The binder, an antibody Fv, covered a surface of strands and neighbouring helices on SsgA, a sporulation and cell division protein from Nocardioidaceae. All structures and binding effects described here were computed, and none was measured in a laboratory.

Target sequence: MARVVVDTAGWIRGETDAETVEVQMRYDPADPLAVTLAVRGPQGEDTWVFGRDLLADGLRSMVPVGEGAVQVQATSVLTEVSRADSSGAVTVLRLPWWNTREFIRLSQSEVPRGRELCDVDSWVTALTATQEP

Starting design: VH: DVQLQESGPSLVKPSQTLSLTCSVTGDSEISIYYSWIRKFPGNRLEYMGFVYHAGNTNYNPSLKSRISITRDTSKNQYYLDLNSVTTEDTATYYCANLSRHYWGQGTLVTVSA VL: DIVLTQSPATLSVTPGNSVSLSCRASQSDFLFLHWYQQKSHESPRLLIKYAIFQASGIPSRFSGSGSGTDFTLSINSVETEDFGMYFCQQNFPRPTTFGGGTKLEIK

Predicted complex (target, then binder):
Amino acid sequence: MARVVVDTAGWIRGETDAETVEVQMRYDPADPLAVTLAVRGPQGEDTWVFGRDLLADGLRSMVPVGEGAVQVQATSVLTEVSRADSSGAVTVLRLPWWNTREFIRLSQSEVPRGRELCDVDSWVTALTATQEP
Amino acid sequence: DVQLQESGPSLVKPSQTLSLTCSVTGDSEISIYYSWIRKFPGNRLEYMGFVYHAGNTNYNPSLKSRISITRDTSKNQYYLDLNSVTTEDTATYYCANLSRHYWGQGTLVTVSA
Amino acid sequence: DIVLTQSPATLSVTPGNSVSLSCRASQSDFLFLHWYQQKSHESPRLLIKYAIFQASGIPSRFSGSGSGTDFTLSINSVETEDFGMYFCQQNFPRPTTFGGGTKLEIK
Repeated sequence: MARVVVDTAGWIRGETDAETVEVQMRYDPADPLAVTLAVRGPQGEDTWVFGRDLLADGLRSMVPVGEGAVQVQATSVLTEVSRADSSGAVTVLRLPWWNTREFIRLSQSEVPRGRELCDVDSWVTALTATQEP
Repeated sequence: DVQLQESGPSLVKPSQTLSLTCSVTGDSEISIYYSWIRKFPGNRLEYMGFVYHAGNTNYNPSLKSRISITRDTSKNQYYLDLNSVTTEDTATYYCANLSRHYWGQGTLVTVSA
Repeated sequence: DIVLTQSPATLSVTPGNSVSLSCRASQSDFLFLHWYQQKSHESPRLLIKYAIFQASGIPSRFSGSGSGTDFTLSINSVETEDFGMYFCQQNFPRPTTFGGGTKLEIK
């Protein structure tokens, strides 16, 4: 099983104006339930980690999906990922919808949805108190 | 050390199919898609299309009736077929990963009787 | 399709002088714009990605600016190896399109 990496960019909305950021979408089969968005802008770098299924479901929804700090929705040709901090301030990252969909499809071809812990080696490792490969 | 290398014939006769192969080496990560681009005499670049790793394609509408882009992910190879070529298809053909900004060396294909 | 219009078509410059190359897009929102250099018989070389980010290994004399519809590649103190073709390219939204190019030549 291979790691999936998609290099793209997006637009991040802070308190004043949207700005262009570089974004790398990462999926590691060793952490099969999560995705990582590595966001790099002129003002610094940030990493967003959240559920793969949340991203996948949000791609198919014109309304926000998610009950926690991270929500995802599709809008026209974009995927919007919002994240609230502890103060309630919300940052919105806009990504190309097609690139995000292909990232999810590639991740699911490596580790199918609902099969993240069906690997025999993963089961053996979990049963012997090793929780991560 | 990602390398993209185009291969195929340098001369194709009008009405035939131009077939090219892009071989990708040195890439340890799965990439989302690979593209074909051509440069005409006079330095105009034209996007031809791309194929996703999963097999879905996107083609330049001007070429849609004659183009096919396919892949073999086990060989990390990407293929271009352009049917019914004319002398207007004479160009240098490139494969590229435009999301990671890697380009092949290019291969000149001349269409001539 | 997004039309990218580059100007001027040809720019003659004496080495040591600075120049700016223009790329104008037919659409203003959510556009990924890149700048490439291409010398004769070579593959395109990425200079600037996403309008403003310098590509790895590119000399600091190359910089990009602009947003919306108007984008600029600046070359401070042009060197003799900088002569050649310059293209802007966008790859979002679909389909990918290229500008017509600017030829940078020695005066």

Numbering runs sequentially along each chain. Binder residues are marked VH or VL, and each step modified the incumbent, the best design up to then.

## Step 1

VH p.Ser99Asn and VL p.Phe30Asp replaced a serine grazing target Asp7 and a ring lying against target Trp11, Leu78 and Arg94. The pair was predicted to be helpful and became the incumbent. VH Asn99 hydrogen-bonded to the target Asp7 backbone, and VH Ile30 gained a backbone bond to target Val5. This anchoring probably outweighed the lost aromatic packing, since VL Asp30 only brushed target Trp11.

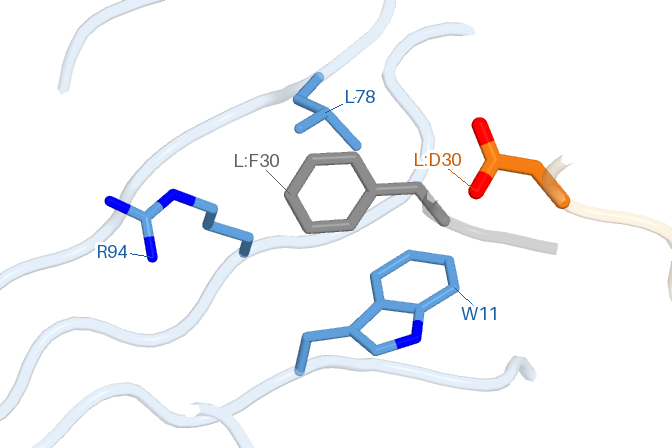
VL p.Phe30Asp near target Trp11, Leu78 and Arg94, with the old side chain gray, the new one orange and the target blue. Throughout, dashed lines are the polar contacts of just the one model drawn; the description keeps to bonds found in a majority of the models.

## Step 2

VH p.Ser31Gln came with VL p.Phe32Val and p.Phe53Val. The serine had skimmed target Val5 and Leu106, while VL Phe32 met target Ala9 and Pro96, and VL Phe53 covered target Thr20 through Glu22. Computed binding went down sharply. No reliable pose emerged, perhaps because valines could not span the surfaces the rings had covered.

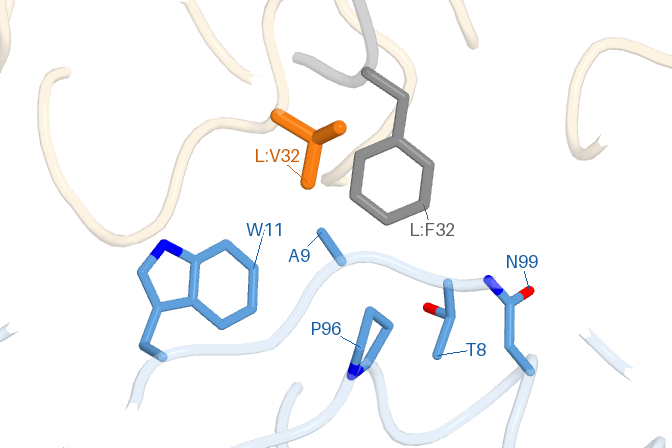
VL p.Phe32Val near target Ala9, Trp11 and Pro96.

## Step 3

VH p.Glu29Val and p.His53Pro changed residues touching target Val5 and Leu106, respectively; VL p.Arg94Pro changed one without a stable contact. The predicted effect was positive, and all were kept. VH Val29 reached target Arg3 as well as Val5, and VH Pro53 still met Leu106. VH Ser31 now hydrogen-bonded to the target Val5 backbone, and VH Tyr33 to target Asn99. Compact nonpolar residues plausibly suited these aliphatic neighbours.

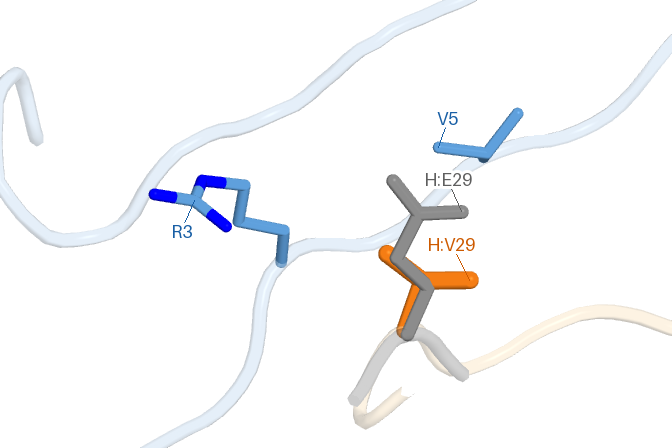
VH p.Glu29Val beside target Arg3 and Val5.

## Step 4

VH p.Ile32Val and p.Tyr33Val were combined with VL p.Tyr50Glu. The old residues had, in order, touched target Val6, bonded to target Asn99, and lain over target Thr8 and Ala9 while bonding to the Thr8 backbone. The set was expected to hurt badly. The complex could not be modelled confidently; glutamate near acidic target Asp7 and Glu22 was one possible cause.

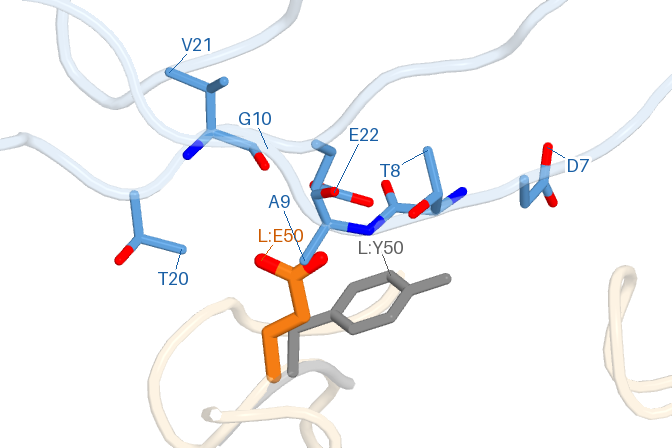
VL p.Tyr50Glu overlaid on the earlier pose, near target Asp7, Thr8 and Glu22.

## Step 5

VH p.Val29Ile, VH p.Ile32Ala and VL p.Tyr50Phe altered contacts with target Arg3 and Val5, Val6, and Thr8 and Ala9, respectively. They were predicted to diminish binding greatly. VL Phe50 still packed there but lacked a hydrogen-bonding hydroxyl. Both new VH residues disengaged and VH Ile30 lost its backbone bonds, suggesting that the loop had peeled away.

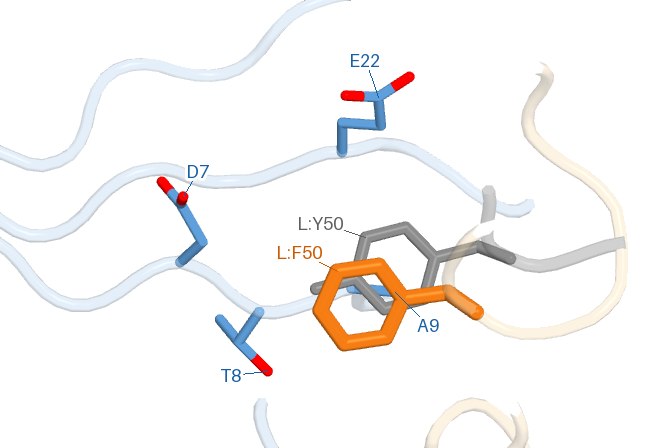
VL p.Tyr50Phe beside target Asp7, Thr8 and Ala9.

## Step 6

VH p.Ile32Met, p.Tyr33Asn and p.Arg100Met accompanied VL p.Phe92Trp. In that order, the originals had touched target Val6, bonded to Asn99, formed a salt bridge with Asp7 and grazed Trp98. The predicted effect was strongly negative. Placement became uncertain, possibly in part because neutral methionine could not preserve the salt bridge.

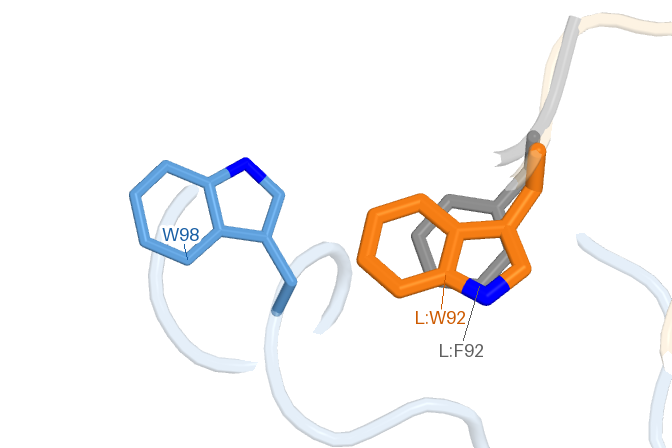
VL p.Phe92Trp overlaid on the earlier pose, near target Trp98.

## Step 7

VH p.Ile32Leu changed the residue against target Val6, while VL p.Asp29Val and p.Leu31Val changed residues without lasting contacts. Computed binding went up, giving a new incumbent. VH Leu32 retained the Val6 contact, VL Val31 reached target Thr20, and VL Tyr50 gained a bond to the target Asp7 backbone. These gains apparently offset lost hydrogen bonds to target Trp98 and Asn99.

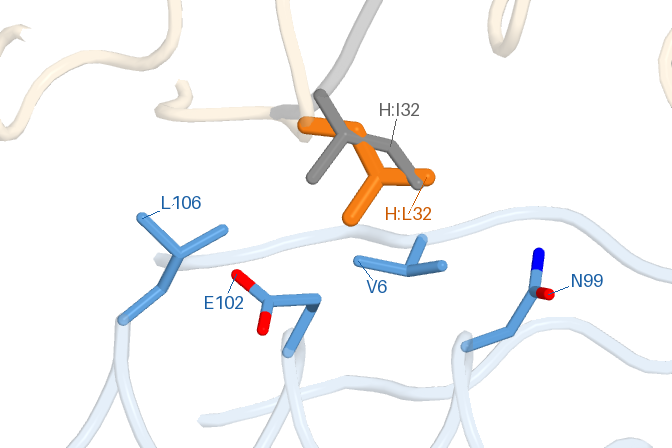
VH p.Ile32Leu among target Val6, Glu102 and Leu106.

## Step 8

VH p.Ile30Tyr replaced a side chain nestled against target Ala2, Leu106 and Glu110, and VL p.Lys49Arg replaced the salt-bridge partner of target Glu22. The pair was predicted to be harmful. The bridge and backbone bonds survived, but packing on target Leu106, Glu22 and Thr20 disappeared, so the larger side chains probably fitted less closely.

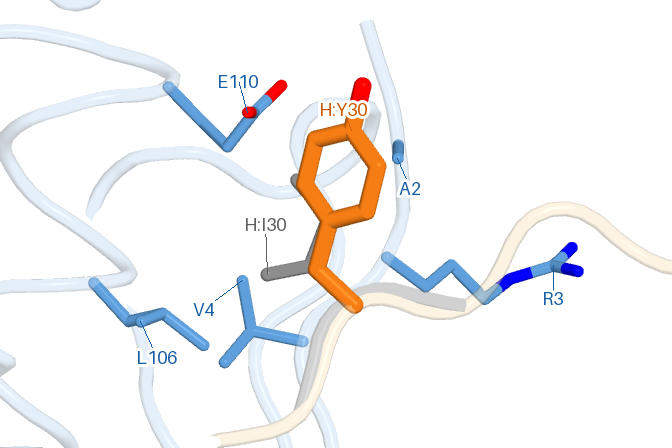
VH p.Ile30Tyr near target Ala2, Leu106 and Glu110.

## Step 9

VH p.Arg100Asn changed the partner of target Asp7. VL p.Phe32Trp and p.Phe53Tyr enlarged the rings on target Ala9, Trp11 and Pro96 and on Thr20 through Glu22. Together they were expected to hurt severely. No dependable pose was found; the lost charge or crowding could have been responsible.

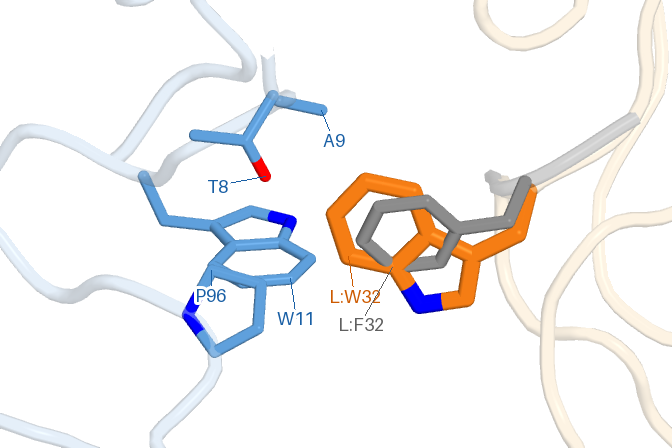
VL p.Phe32Trp overlaid on the earlier pose, near target Ala9, Trp11 and Pro96.

## Step 10

VH p.Leu32Ile and p.Tyr52His changed residues resting on target Val6 and Glu102, respectively. They were predicted to be harmless but no real advance, so the incumbent stayed. VH Ile32 touched both target residues and VH His52 hydrogen-bonded to Glu102. The added contacts did not explain the flat result.

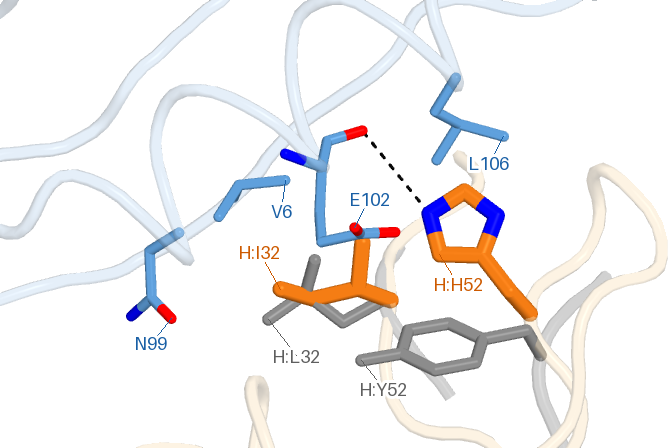
VH p.Leu32Ile and p.Tyr52His near target Val6 and Glu102.

## Step 11

VH p.Asn99Met replaced the amide bonded to the target Asp7 backbone, and VL p.Phe32Val the ring on target Ala9, Trp11 and Pro96. Computed binding fell steeply. The model gave no trustworthy arrangement, consistent with losing a polar anchor and broad packing together.

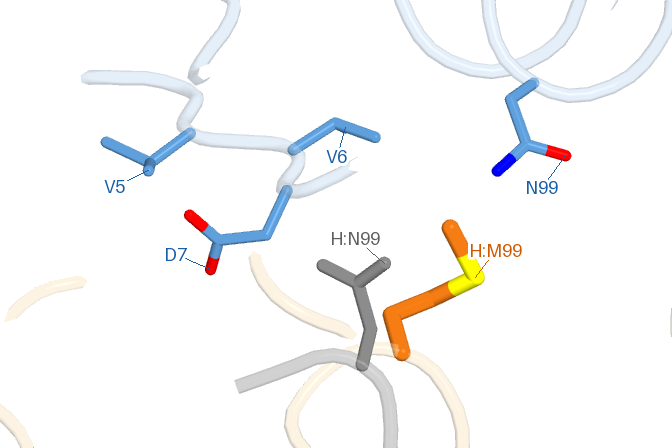
VH p.Asn99Met near target Val6 and Asp7.

## Step 12

VH p.Ser28Thr joined VL p.Ile52Gln, p.Phe92Tyr and p.Pro95Arg. The serine had brushed target Ala2 and Arg3; the others had no persistent contacts. The set was predicted to boost binding and was carried forward. VL Tyr92, Phe32 and Pro93 now gathered on target Trp98. Covering that large ring was the likeliest benefit, though no single substitution could be credited.

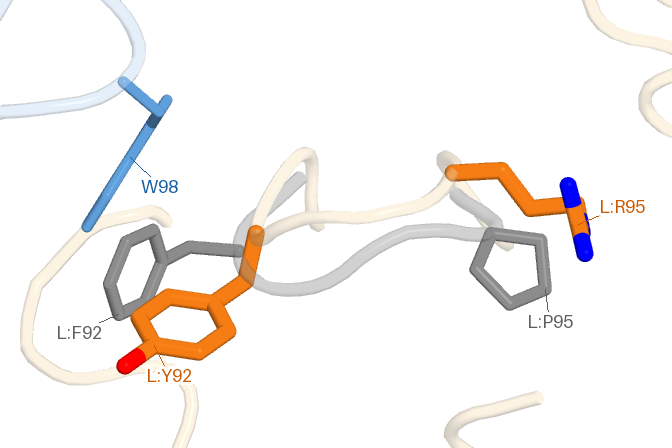
VL p.Phe92Tyr and p.Pro95Arg with target Trp98.

## Step 13

VH p.Asp27Tyr, p.Val29Gln and p.Asn99Arg replaced, respectively, a salt bridge to target Arg3, packing on Arg3 and Val5, and the bond to the Asp7 backbone. They were predicted to be very harmful. The pose was unresolved, perhaps because the hold along the target's first strand was disturbed at both ends.

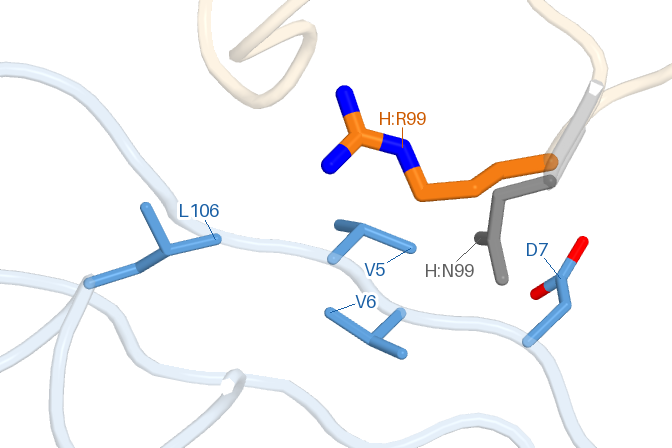
VH p.Asn99Arg overlaid on the earlier pose, near target Val6 and Asp7.

## Step 14

VH p.Asp27Asn, p.Val29Ala and p.Pro53Thr came with VL p.Phe53Leu. The VH residues had engaged target Arg3, Val5 and Leu106, and the ring had covered target Thr20 through Glu22. The predicted effect was heavily negative. The binder shifted and none of the replacements held a contact, plausibly reflecting lost charge and reduced nonpolar surface.

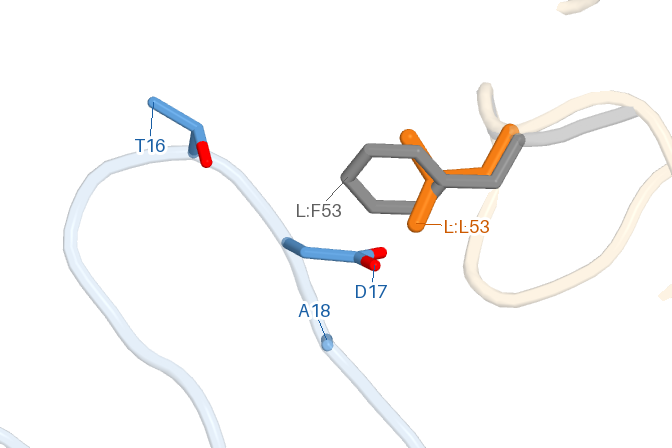
VL p.Phe53Leu, with the old binder overlaid on the new pose, near target Thr16, Asp17 and Ala18.

## Step 15

VH p.Tyr52Ile and VL p.Phe53Ile replaced rings on target Glu102 and on Thr20 through Glu22; VL p.Val31Leu changed a marginal neighbour of target Ala9, Trp11 and Thr20. Computed binding went far down. No convincing complex formed in the model, possibly because branched side chains substituted poorly for flat rings.

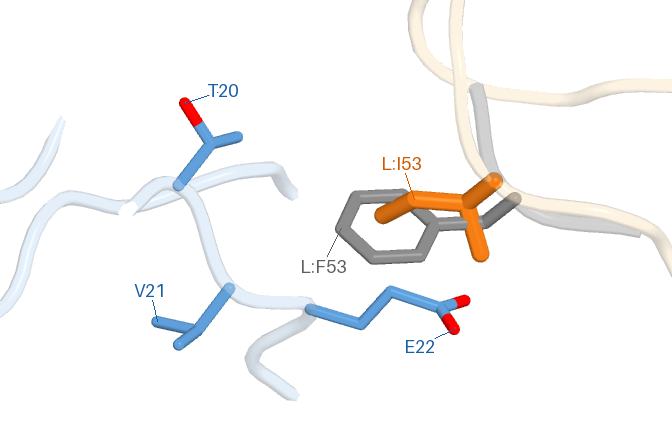
VL p.Phe53Ile overlaid on the earlier pose, near target Thr20, Val21 and Glu22.

## Step 16

VH p.Ser31Leu, VH p.Leu32Ile and VL p.Phe32Ile changed, in order, residues bonded to the target Val5 backbone, set against Val6, Glu102 and Leu106, and touching Ala9, Trp11, Pro96 and Trp98. They were expected to hurt considerably. The pose was again unreliable. Since VH Ile32 had been tolerated in step 10, the lost hydroxyl or ring seemed likelier causes.

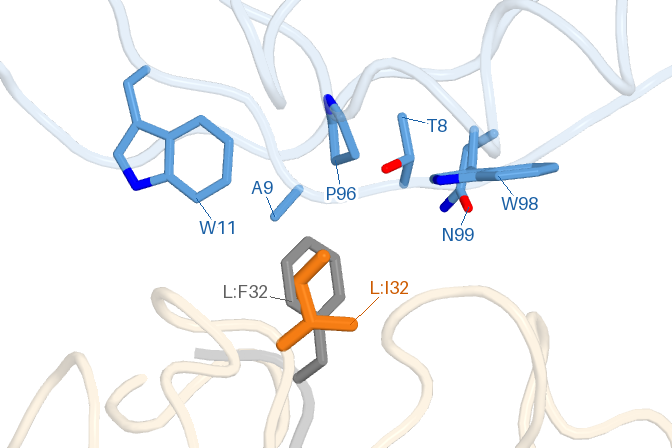
VL p.Phe32Ile near target Trp11, Pro96 and Trp98.

## Best design and target preferences

The best design came from step 12 and retained the substitutions of steps 1, 3 and 7. Its predicted binding was far better than the start's, with a confidently modelled interface.

Final design: VH: DVQLQESGPSLVKPSQTLSLTCSVTGDTVISLYYSWIRKFPGNRLEYMGFVYPAGNTNYNPSLKSRISITRDTSKNQYYLDLNSVTTEDTATYYCANLNRHYWGQGTLVTVSA VL: DIVLTQSPATLSVTPGNSVSLSCRASQSVDVFLHWYQQKSHESPRLLIKYAQFQASGIPSRFSGSGSGTDFTLSINSVETEDFGMYFCQQNYPPRTTFGGGTKLEIK

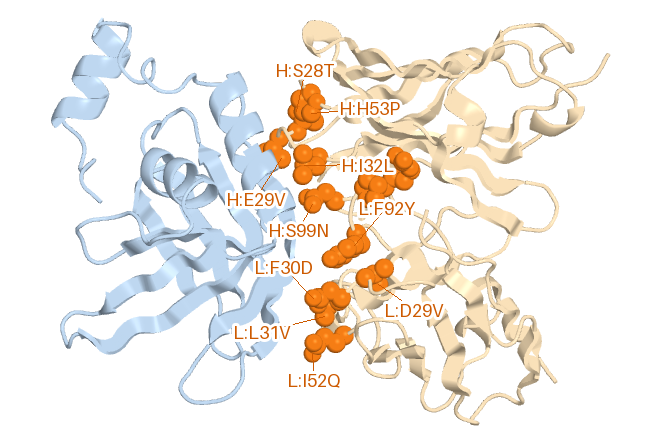
The final complex, with the target pale blue, the binder pale orange and side chains differing from the start as orange spheres.

The predictions favored hydrogen bonds along the backbone of target Arg3 to Thr8, supplied by the VH Ile30 backbone and the side chains of VH Ser31, VH Asn99 and VL Tyr50. Opposite charges complemented them: VH Asp27 for target Arg3, VH Arg100 for Asp7 and VL Lys49 for Glu22.

Moderately sized nonpolar residues at VH 29, 30, 32 and 53 suited target Val5, Val6 and Leu106. Aromatic rings suited the rest: VL Phe32 and Tyr92 around target Trp98, VL Phe53 over Thr20 through Glu22, and tyrosine or histidine at VH 52 against Glu102.

The predictions argued against replacing VL Phe32, VL Tyr50, VL Phe53 or VH Asn99, removing the salt bridges, or shrinking VH 32. Those changes were only tested in combination, so their individual costs remained uncertain.